Mutating a nanobody against a Listeriaceae BIG2 domain-containing protein

Our target is a BIG2 domain-containing protein from Listeriaceae: MPSTINELTVQNLQQMTYYEAQVSAVLNRIEGAKSDLILQKTRVSAPVLDIYFYGATYLTGIGTAGDNIVNCRIFKHGSTAAFATGTMTGEVLKIYLTGNANIVPGELYDVCVLDGRSGTTIIEGMRTTFKVEIPTISINPVTTTQKIVSGVTAKNIQVRISQNGTAKTVIWSDAETGAYTWNISPVAIGDMVKVETKVGTVYSSSAEYKVVV

Our starting binder is a nanobody, numbered sequentially along its chain: DVQLVESGGGLVQAGGSLRLSCAASGFTVITDIMYWGRQAPGKGREWVSGITRFTGKAAYASSVKGRFTISRDNAKNTLYLQMNNLKPEDTALYYCVKYSFSGYDDPPGKPDTYYWGQGTQVTVSS

The two are predicted to dock like this:
């Protein structure tokens, strides 16, 4: 009998379900008395979250629905105190984050759904951890013969395109590939073309290309 | 106008497979949270599986996890549910649902807006 192992992890349990458990000791193939019965309810499953780019109004995702499941919480990673509460509408999770001082690019956060009962008891669900992201962006060479600004960024975000310091357009990247393309005319050798990612009112990444042919 | 039209339901023996389709019009499937629900006779509506915006992360009810797969084809603007190892308790009217966002971000205070289709019947015999 192993003398130092004192825990067992039980897997594949259903969420929000009461389970009963007992343990007993075994010595020389003889099972001793069983412990008292422990009744425990499992927590709401962790939500599935969309990517959150710095500047977006809401963090969104999917979680468990139920009659008493109306709220969700966001924490700094590992914290016991939530800094914001969001809503659950059916399975849709939304947490308003515009201007929230706790939101810093590159930092980690936790989100859980709340299992609220009729009455007073609220049980925090399992946490999903996410990172506040900044989209990346690249730019391909721009030529006077092709007259195309193109590159790759995050999927389905806005790109602002500027020529010689003047904003010319805001376009969407492709929803599946993150590719963007824009016809630039007129364009001349020496022109500086700049592309920037746009999320809400935030411009967080850029790339430039100086036209040489 | 927003429309969601389900198809692919039918009668299948236990252990069998079906693939449901939800053809969407009036919006782009990638910009909203989409999901499948079902309603068995004499029971309330049950959420089955959902897919997040843009990145397309899937979530599943525990009763279907490992058996059902949600997906979408953005070029065809269509949501799918592949149902494998079907059981009699999967018998239900299956419907797709969208939760509407105003593009990438909702404005603060926008009311929750759902659209759903009429559904497609799935019947699993013993």
């Amino acid at each position: 009998m192993p003398s130092t192992i004192n825990e067992l992890t039980v897997q594949n349990l259903q969420q929000m379900t009461y389970y009963e458990a007992q343990v007993s000791a075994v010595l020389n193939r003889i099972e001793g008395a069983k412990s008292d019965l422990i009744l425990q309810k499992t927590r709401v499953s962790a939500p599935v979250l969309d990517i959150y780019f710095y500047g977006a109004t809401y963090l969104t995702g999917i979680g468990t629905a139920g009659d008493n499941i109306v709220n969700c919480r966001i924490f700094k990673h590992g914290s016991t105190a939530a800094f914001a509460t969001g809503t659950m509408t059916g399975e849709v999770l939304k947490i308003y984050l515009t201007g929230n001082a706790n939101i810093v690019p590159g930092e980690l956060y936790d989100v859980c759904v709340l299992d609220g009962r009729s009455g007073t008891t609220i049980i925090e669900g399992m946490r999903t951890t996410f990172k506040v992201e900044i989209p990346t962006i690249s730019i391909n060479p721009v030529t006077t013969t092709q007259k195309i600004v193109s590159g790759v960024t995050a999927k389905n975000i806005q790109v602002r395109i500027s020529q010689n310091g003047t904003a010319k357009t805001v376009i969407w990247s492709d929803a599946e590939t993150g590719a963007y393309t824009w016809n630039i005319s007129p364009v001349a050798i020496g022109d500086m073309v700049k592309v920037e990612t746009k999320v809400g009112t935030v411009y967080s990444s850029s790339a430039e290309y100086k036209v040489v042919v | 106008d927003v429309q969601l039209v389900e198809s692919g339901g039918g009668l299948v023996q236990a252990g069998g497979s079906l693939r449901l389709s939800c053809a969407a019009s009036g919006f782009t499937v990638i910009t909203d949270i989409m999901y499948w629900g079902r309603q068995a006779p004499g029971k309330g509506r049950e959420w089955v599986s959902g897919i997040t915006r843009f990145t397309g992360k899937a979530a599943y009810a525990s009763s279907v996890k490992g058996r059902f797969t949600i997906s979408r084809d953005n070029a065809k603007n269509t949501l799918y549910l592949q149902m494998n190892n079907l059981k009699p308790e999967d018998t239900a009217l299956y419907y797709c649902v969208k939760y509407s966002f105003s593009g990438y971000d909702d404005p603060p205070g926008k009311p929750d807006t759902y659209y759903w289709g009429q559904g497609t019947q799935v019947t699993v015999s013993s």

None of these binders has been made or tested, so every structure and binding effect is a prediction.

1. We begin with I33→K, in the binder's CDR1. Should it be adopted, the target is predicted to be held far more weakly. The isoleucine rests against target G61, I62 and V92, while the lysine variant cannot be placed on the target with any certainty. A charge is probably unwelcome on this nonpolar patch. The starting design remains our incumbent, the best so far.

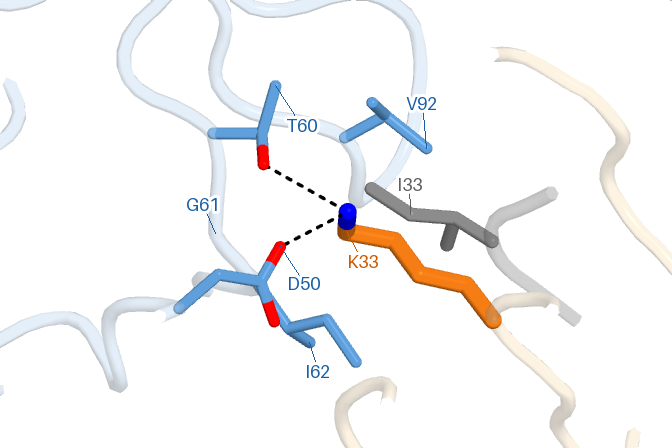
Here is I33→K beside target D50, G61, I62 and V92, with the old side chain gray, the new one orange and target residues blue. Only one of the repeated predictions is pictured each time, with dashes for its possible hydrogen bonds; the text follows the consensus of the predictions, so the two can differ.

2. Next come R53→G in CDR2 and Y114→F in CDR3. Their predicted effect on target binding: essentially none. Glycine keeps the backbone hydrogen bond to target D50, which needs no side chain. Phenylalanine still lies against target T89, though it loses tyrosine's hydrogen bond to that residue's backbone. New contacts between binder F54 and target D50 may offset the loss. We keep neither mutation.

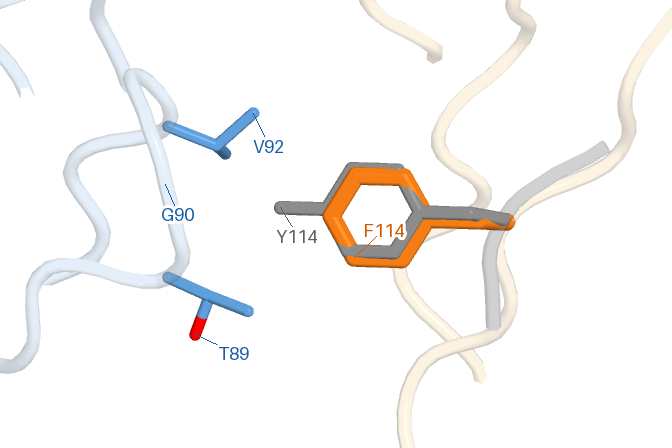
Y114→F is shown with target T89, G90 and V92.

3. For this binder, R53→S together with P108→M in CDR3 is predicted to hinder binding severely. Serine retains the backbone bond to target D50 and adds another hydrogen bond to it, but methionine gives up the proline's contact with target Y96. Losing that rigid ring may unsettle CDR3, although this step cannot separate the two mutations. The incumbent stands.

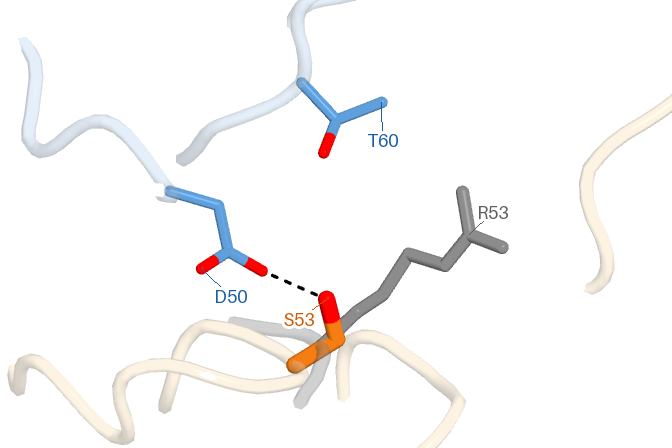
R53→S appears beside target D50 and T60.

4. With I33→Q and, in CDR3, D106→G, computed binding comes out about equal to the incumbent's. Glutamine stays against target I62 and hydrogen-bonds to target D50 and the backbone of G61. Glycine forfeits the aspartate's salt bridge to target K94 and its contact with Y58. Gains and losses may cancel, or both may be small. Neither mutation goes forward.

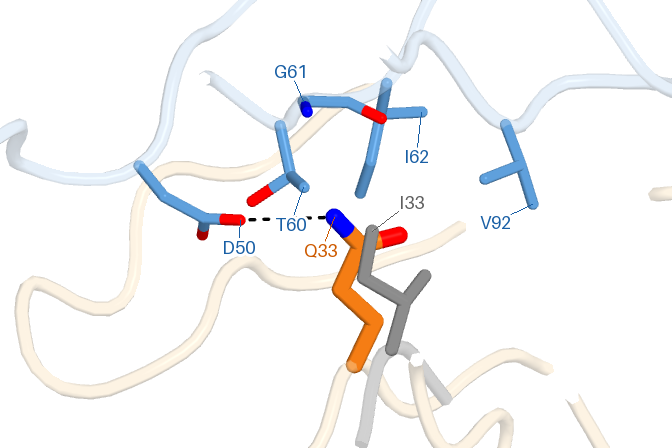
I33→Q is drawn among target D50, G61, I62 and V92.

5. The sequence containing G103→P, in CDR3, is predicted to bind the target more tightly. The glycine has no lasting contact, whereas proline leans on target Y58, and the backbone here now hydrogen-bonds with that of target T57 and Y58. Proline restricts backbone motion, so it plausibly holds the loop in a shape suited to this strand. This becomes the incumbent.

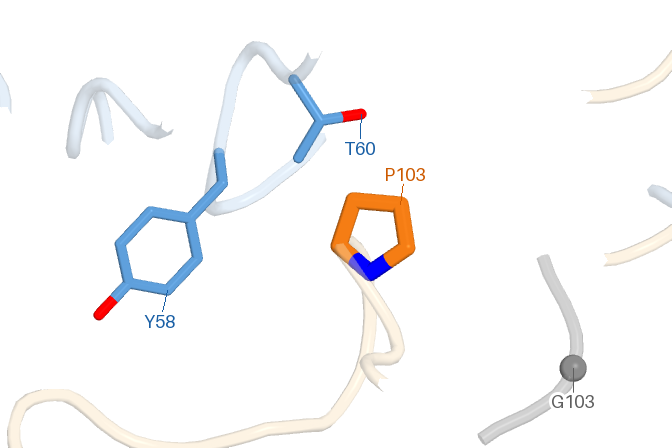
G103→P is shown near target Y58 and T60, with the old binder laid onto the new pose.

6. With D106→I and D112→Y installed in CDR3, the nanobody is expected to prove a much inferior binder. In the incumbent, binder D106 only grazes the target, and D112 now makes the salt bridge to target K94, plus a hydrogen bond to T89. Tyrosine touches both residues but makes neither bond, and isoleucine merely brushes target Y58. Binder P103 also loses its backbone bond to target T57, so the cost may involve the wider loop. We discard both.

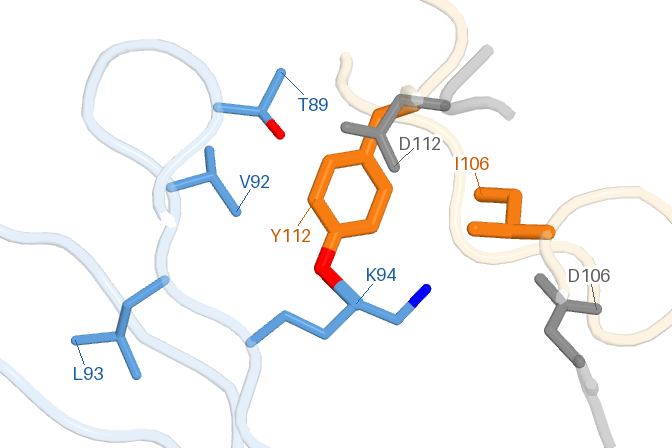
D112→Y and D106→I are drawn with target T89, V92, L93 and K94.

7. Should I33→V be adopted, the modelled hold on the target becomes far weaker. Valine is just one carbon smaller, yet of target G61, I62 and V92 it reaches only I62. Being nonpolar is apparently not enough, and the side chain also needs the length to span this patch. Isoleucine stays.

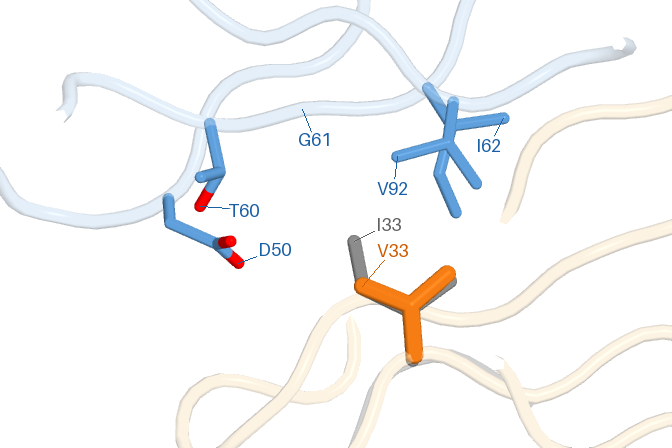
I33→V appears with target G61, I62 and V92.

8. Now we take R53→K alone. The predicted verdict against this target: unfavorable. Lysine keeps the positive charge, the backbone bond and the contact with target D50, so the local contacts do not explain the drop. Nearby, binder K57 loses its hydrogen bond to the backbone of target L49, which may contribute. We retain arginine.

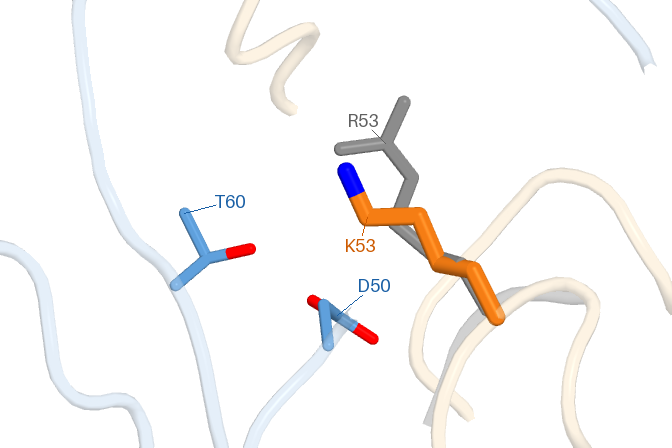
R53→K is shown beside target D50 and T60.

9. For this binder, A58→T in CDR2 with D105→Y in CDR3 is predicted to help binding. Position 58 only skims target V48, before and after. The incumbent's D105 has no stable contact, but tyrosine settles against target Q158, W172, K198, V199 and G200, and hydrogen-bonds to the backbones of Q158 and K198. A broad ring with a polar tip suits such a surface and is the likelier source of the gain, though no variant isolates it. Both mutations enter the incumbent.

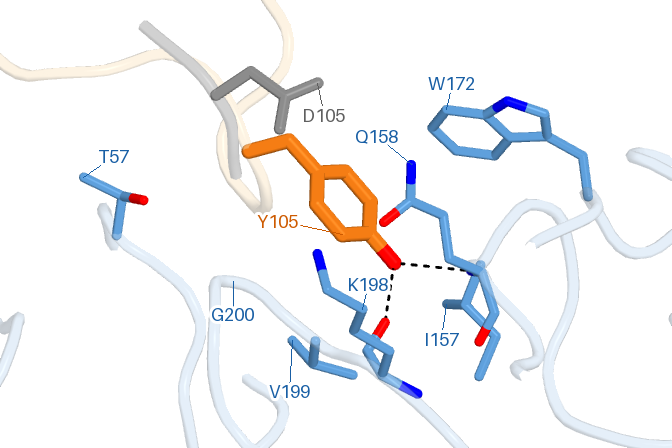
D105→Y is drawn with target Q158, W172, K198, V199 and G200.

10. With F101→P in CDR3, predicted binding comes out far weaker than for the incumbent. Phenylalanine covers target Y58, T60 and K94, while proline scarcely reaches K94. Binder P103 also loses touch with target T60. Proline here removes an aromatic contact surface and may bend the loop unhelpfully as well. We keep F101.

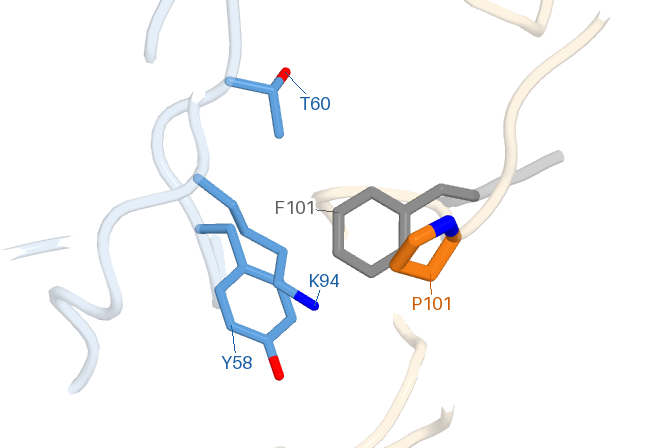
F101→P appears beside target Y58, T60 and K94.

11. The sequence containing I33→R and, in CDR2, T55→L is computed to bind far more loosely. Arginine forms a salt bridge with target D50 and a hydrogen bond to the backbone of G61, but no longer touches V92. Leucine contacts target I51, as threonine does. The new bonds may not repay the cost of burying a charge, which would agree with step 1, though leucine could share the blame. Both are dropped.

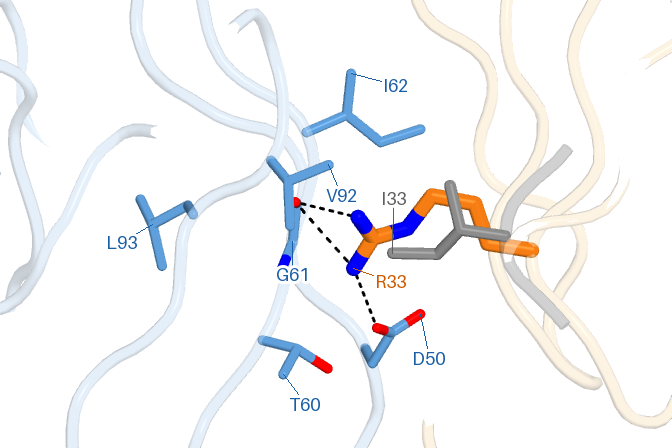
I33→R is shown among target D50, G61, I62 and V92.

12. With I30→N in CDR1 and the reversal P103→G installed, we expect a greatly inferior binder. Asparagine trades contact with target A175 and E176 for a hydrogen bond to the A175 backbone. Glycine keeps a bond to target T57 but lets go of Y58, and neighboring binder Y104 loses its backbone pairing with target G200. This fits the idea that proline organizes the loop, although two residues change at once. The incumbent is unchanged.

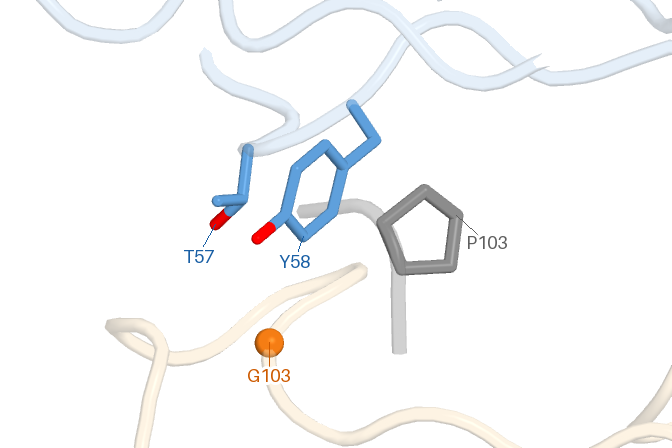
P103→G is drawn near target T57 and Y58, with the old binder laid onto the new pose.

13. Should Y114→V be adopted, the target is predicted to be held about as tightly. Valine loses both the contact with target T89 and the hydrogen bond to its backbone, while binder Y99 picks up a contact with T89. Together with step 2, this suggests that the tyrosine is dispensable. With nothing gained, we leave it in place.

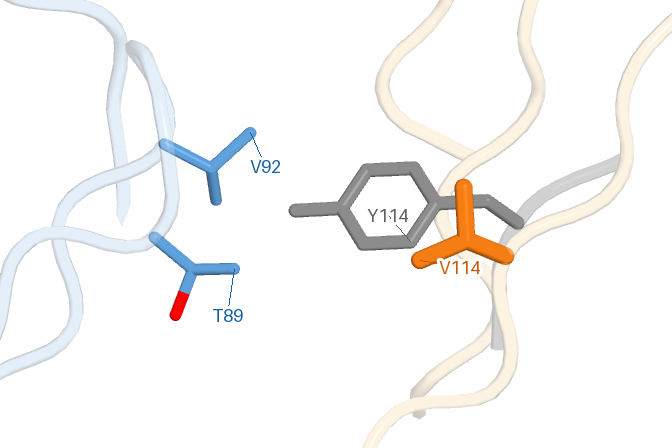
Y114→V appears with target T89 and V92.

14. We turn to Y104→W in CDR3. Its computed effect on target binding: favorable. Tyrosine already sits among target F53, A56, I157 and V199 and hydrogen-bonds to the backbone of I51. Tryptophan preserves all of this, also presses against I51, and pairs its backbone with that of target T57 as well as G200. The larger ring probably fills this nonpolar pocket better while still offering a hydrogen-bond donor. W104 joins the incumbent.

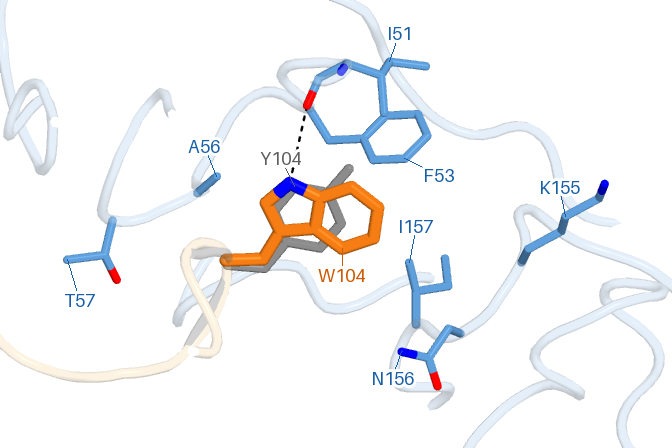
Y104→W is shown among target I51, F53, A56, T57 and I157.

15. For this binder, F101→W is predicted to hinder binding. In the incumbent, phenylalanine lies against target Y58 and K94, while tryptophan meets T60 and K94. Binder P103 loses its packing against target Y58 and its backbone bond with T57, and binder W104 loses target V199. The extra bulk seems to displace its neighbors, so phenylalanine stays.

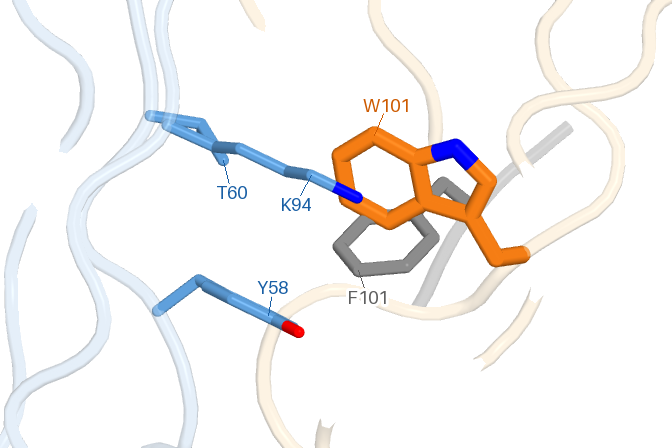
F101→W is drawn beside target Y58, T60 and K94.

16. With D112→P, modelled binding comes out about level with the incumbent's. The salt bridge to target K94 disappears, and proline makes no persistent contact of its own, while CDR2 reshuffles its bonds to target L49 and D50. That bridge appears to matter little here, which cautions us against blaming step 6 on its loss alone. We keep aspartate.

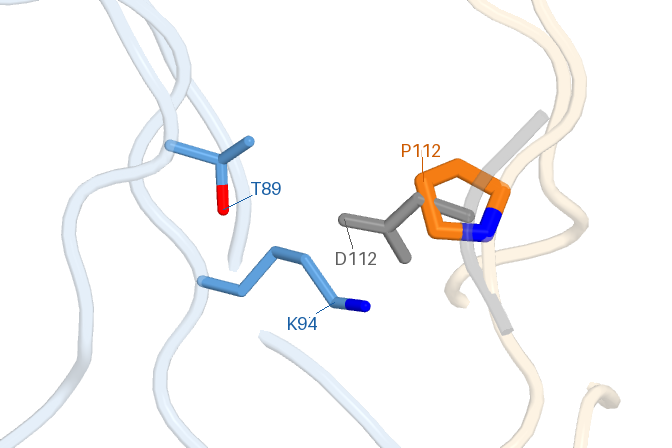
D112→P appears with target T89 and K94.

The best design overall comes from step 14. It carries A58→T, G103→P, Y104→W and D105→Y, has a confidently modelled interface, and is predicted to bind far better than the starting nanobody.

Its sequence is: DVQLVESGGGLVQAGGSLRLSCAASGFTVITDIMYWGRQAPGKGREWVSGITRFTGKTAYASSVKGRFTISRDNAKNTLYLQMNNLKPEDTALYYCVKYSFSPWYDPPGKPDTYYWGQGTQVTVSS

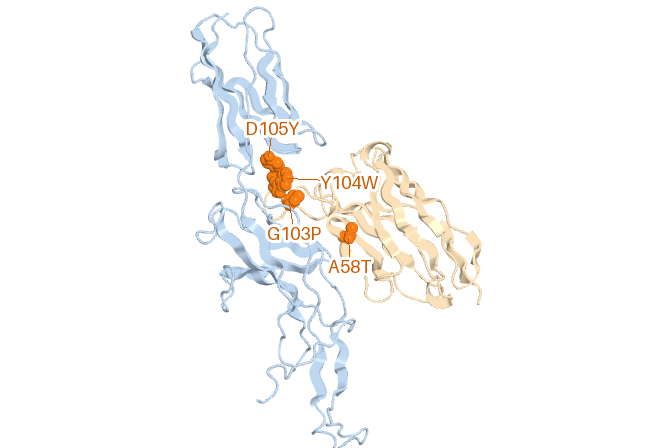
The whole final complex shows the target in pale blue, the binder in pale orange and the side chains that differ from the start as orange spheres.

So what does this target want? The predictions favor a firmly shaped, aromatic CDR3. They favor proline at binder position 103, against target T57 and Y58, and tryptophan at 104, in the pocket lined by target I51, F53, A56, I157 and V199. Tyrosine at binder position 105 reaches target Q158, W172 and K198 to G200, though its benefit is seen only alongside binder T58. At binder position 101, phenylalanine beats both proline and the bulkier tryptophan.

Outside that loop, the predictions favor keeping isoleucine at binder position 33, spanning target G61, I62 and V92. Neutral glutamine is tolerated there in one paired step, but shortening the side chain or giving it a positive charge is best avoided. Binder R53, beside target D50, is preferred to lysine, and binder P108, on target Y96, is prudently left alone, as the pair of mutations that removes it fares badly. The same caution applies to combining D106→I with D112→Y. Binder Y114 and D112 each accept a substitution that removes their contacts, so the priority is close packing and backbone hydrogen bonds around binder positions 101 to 105, with a well-fitted side chain at 33.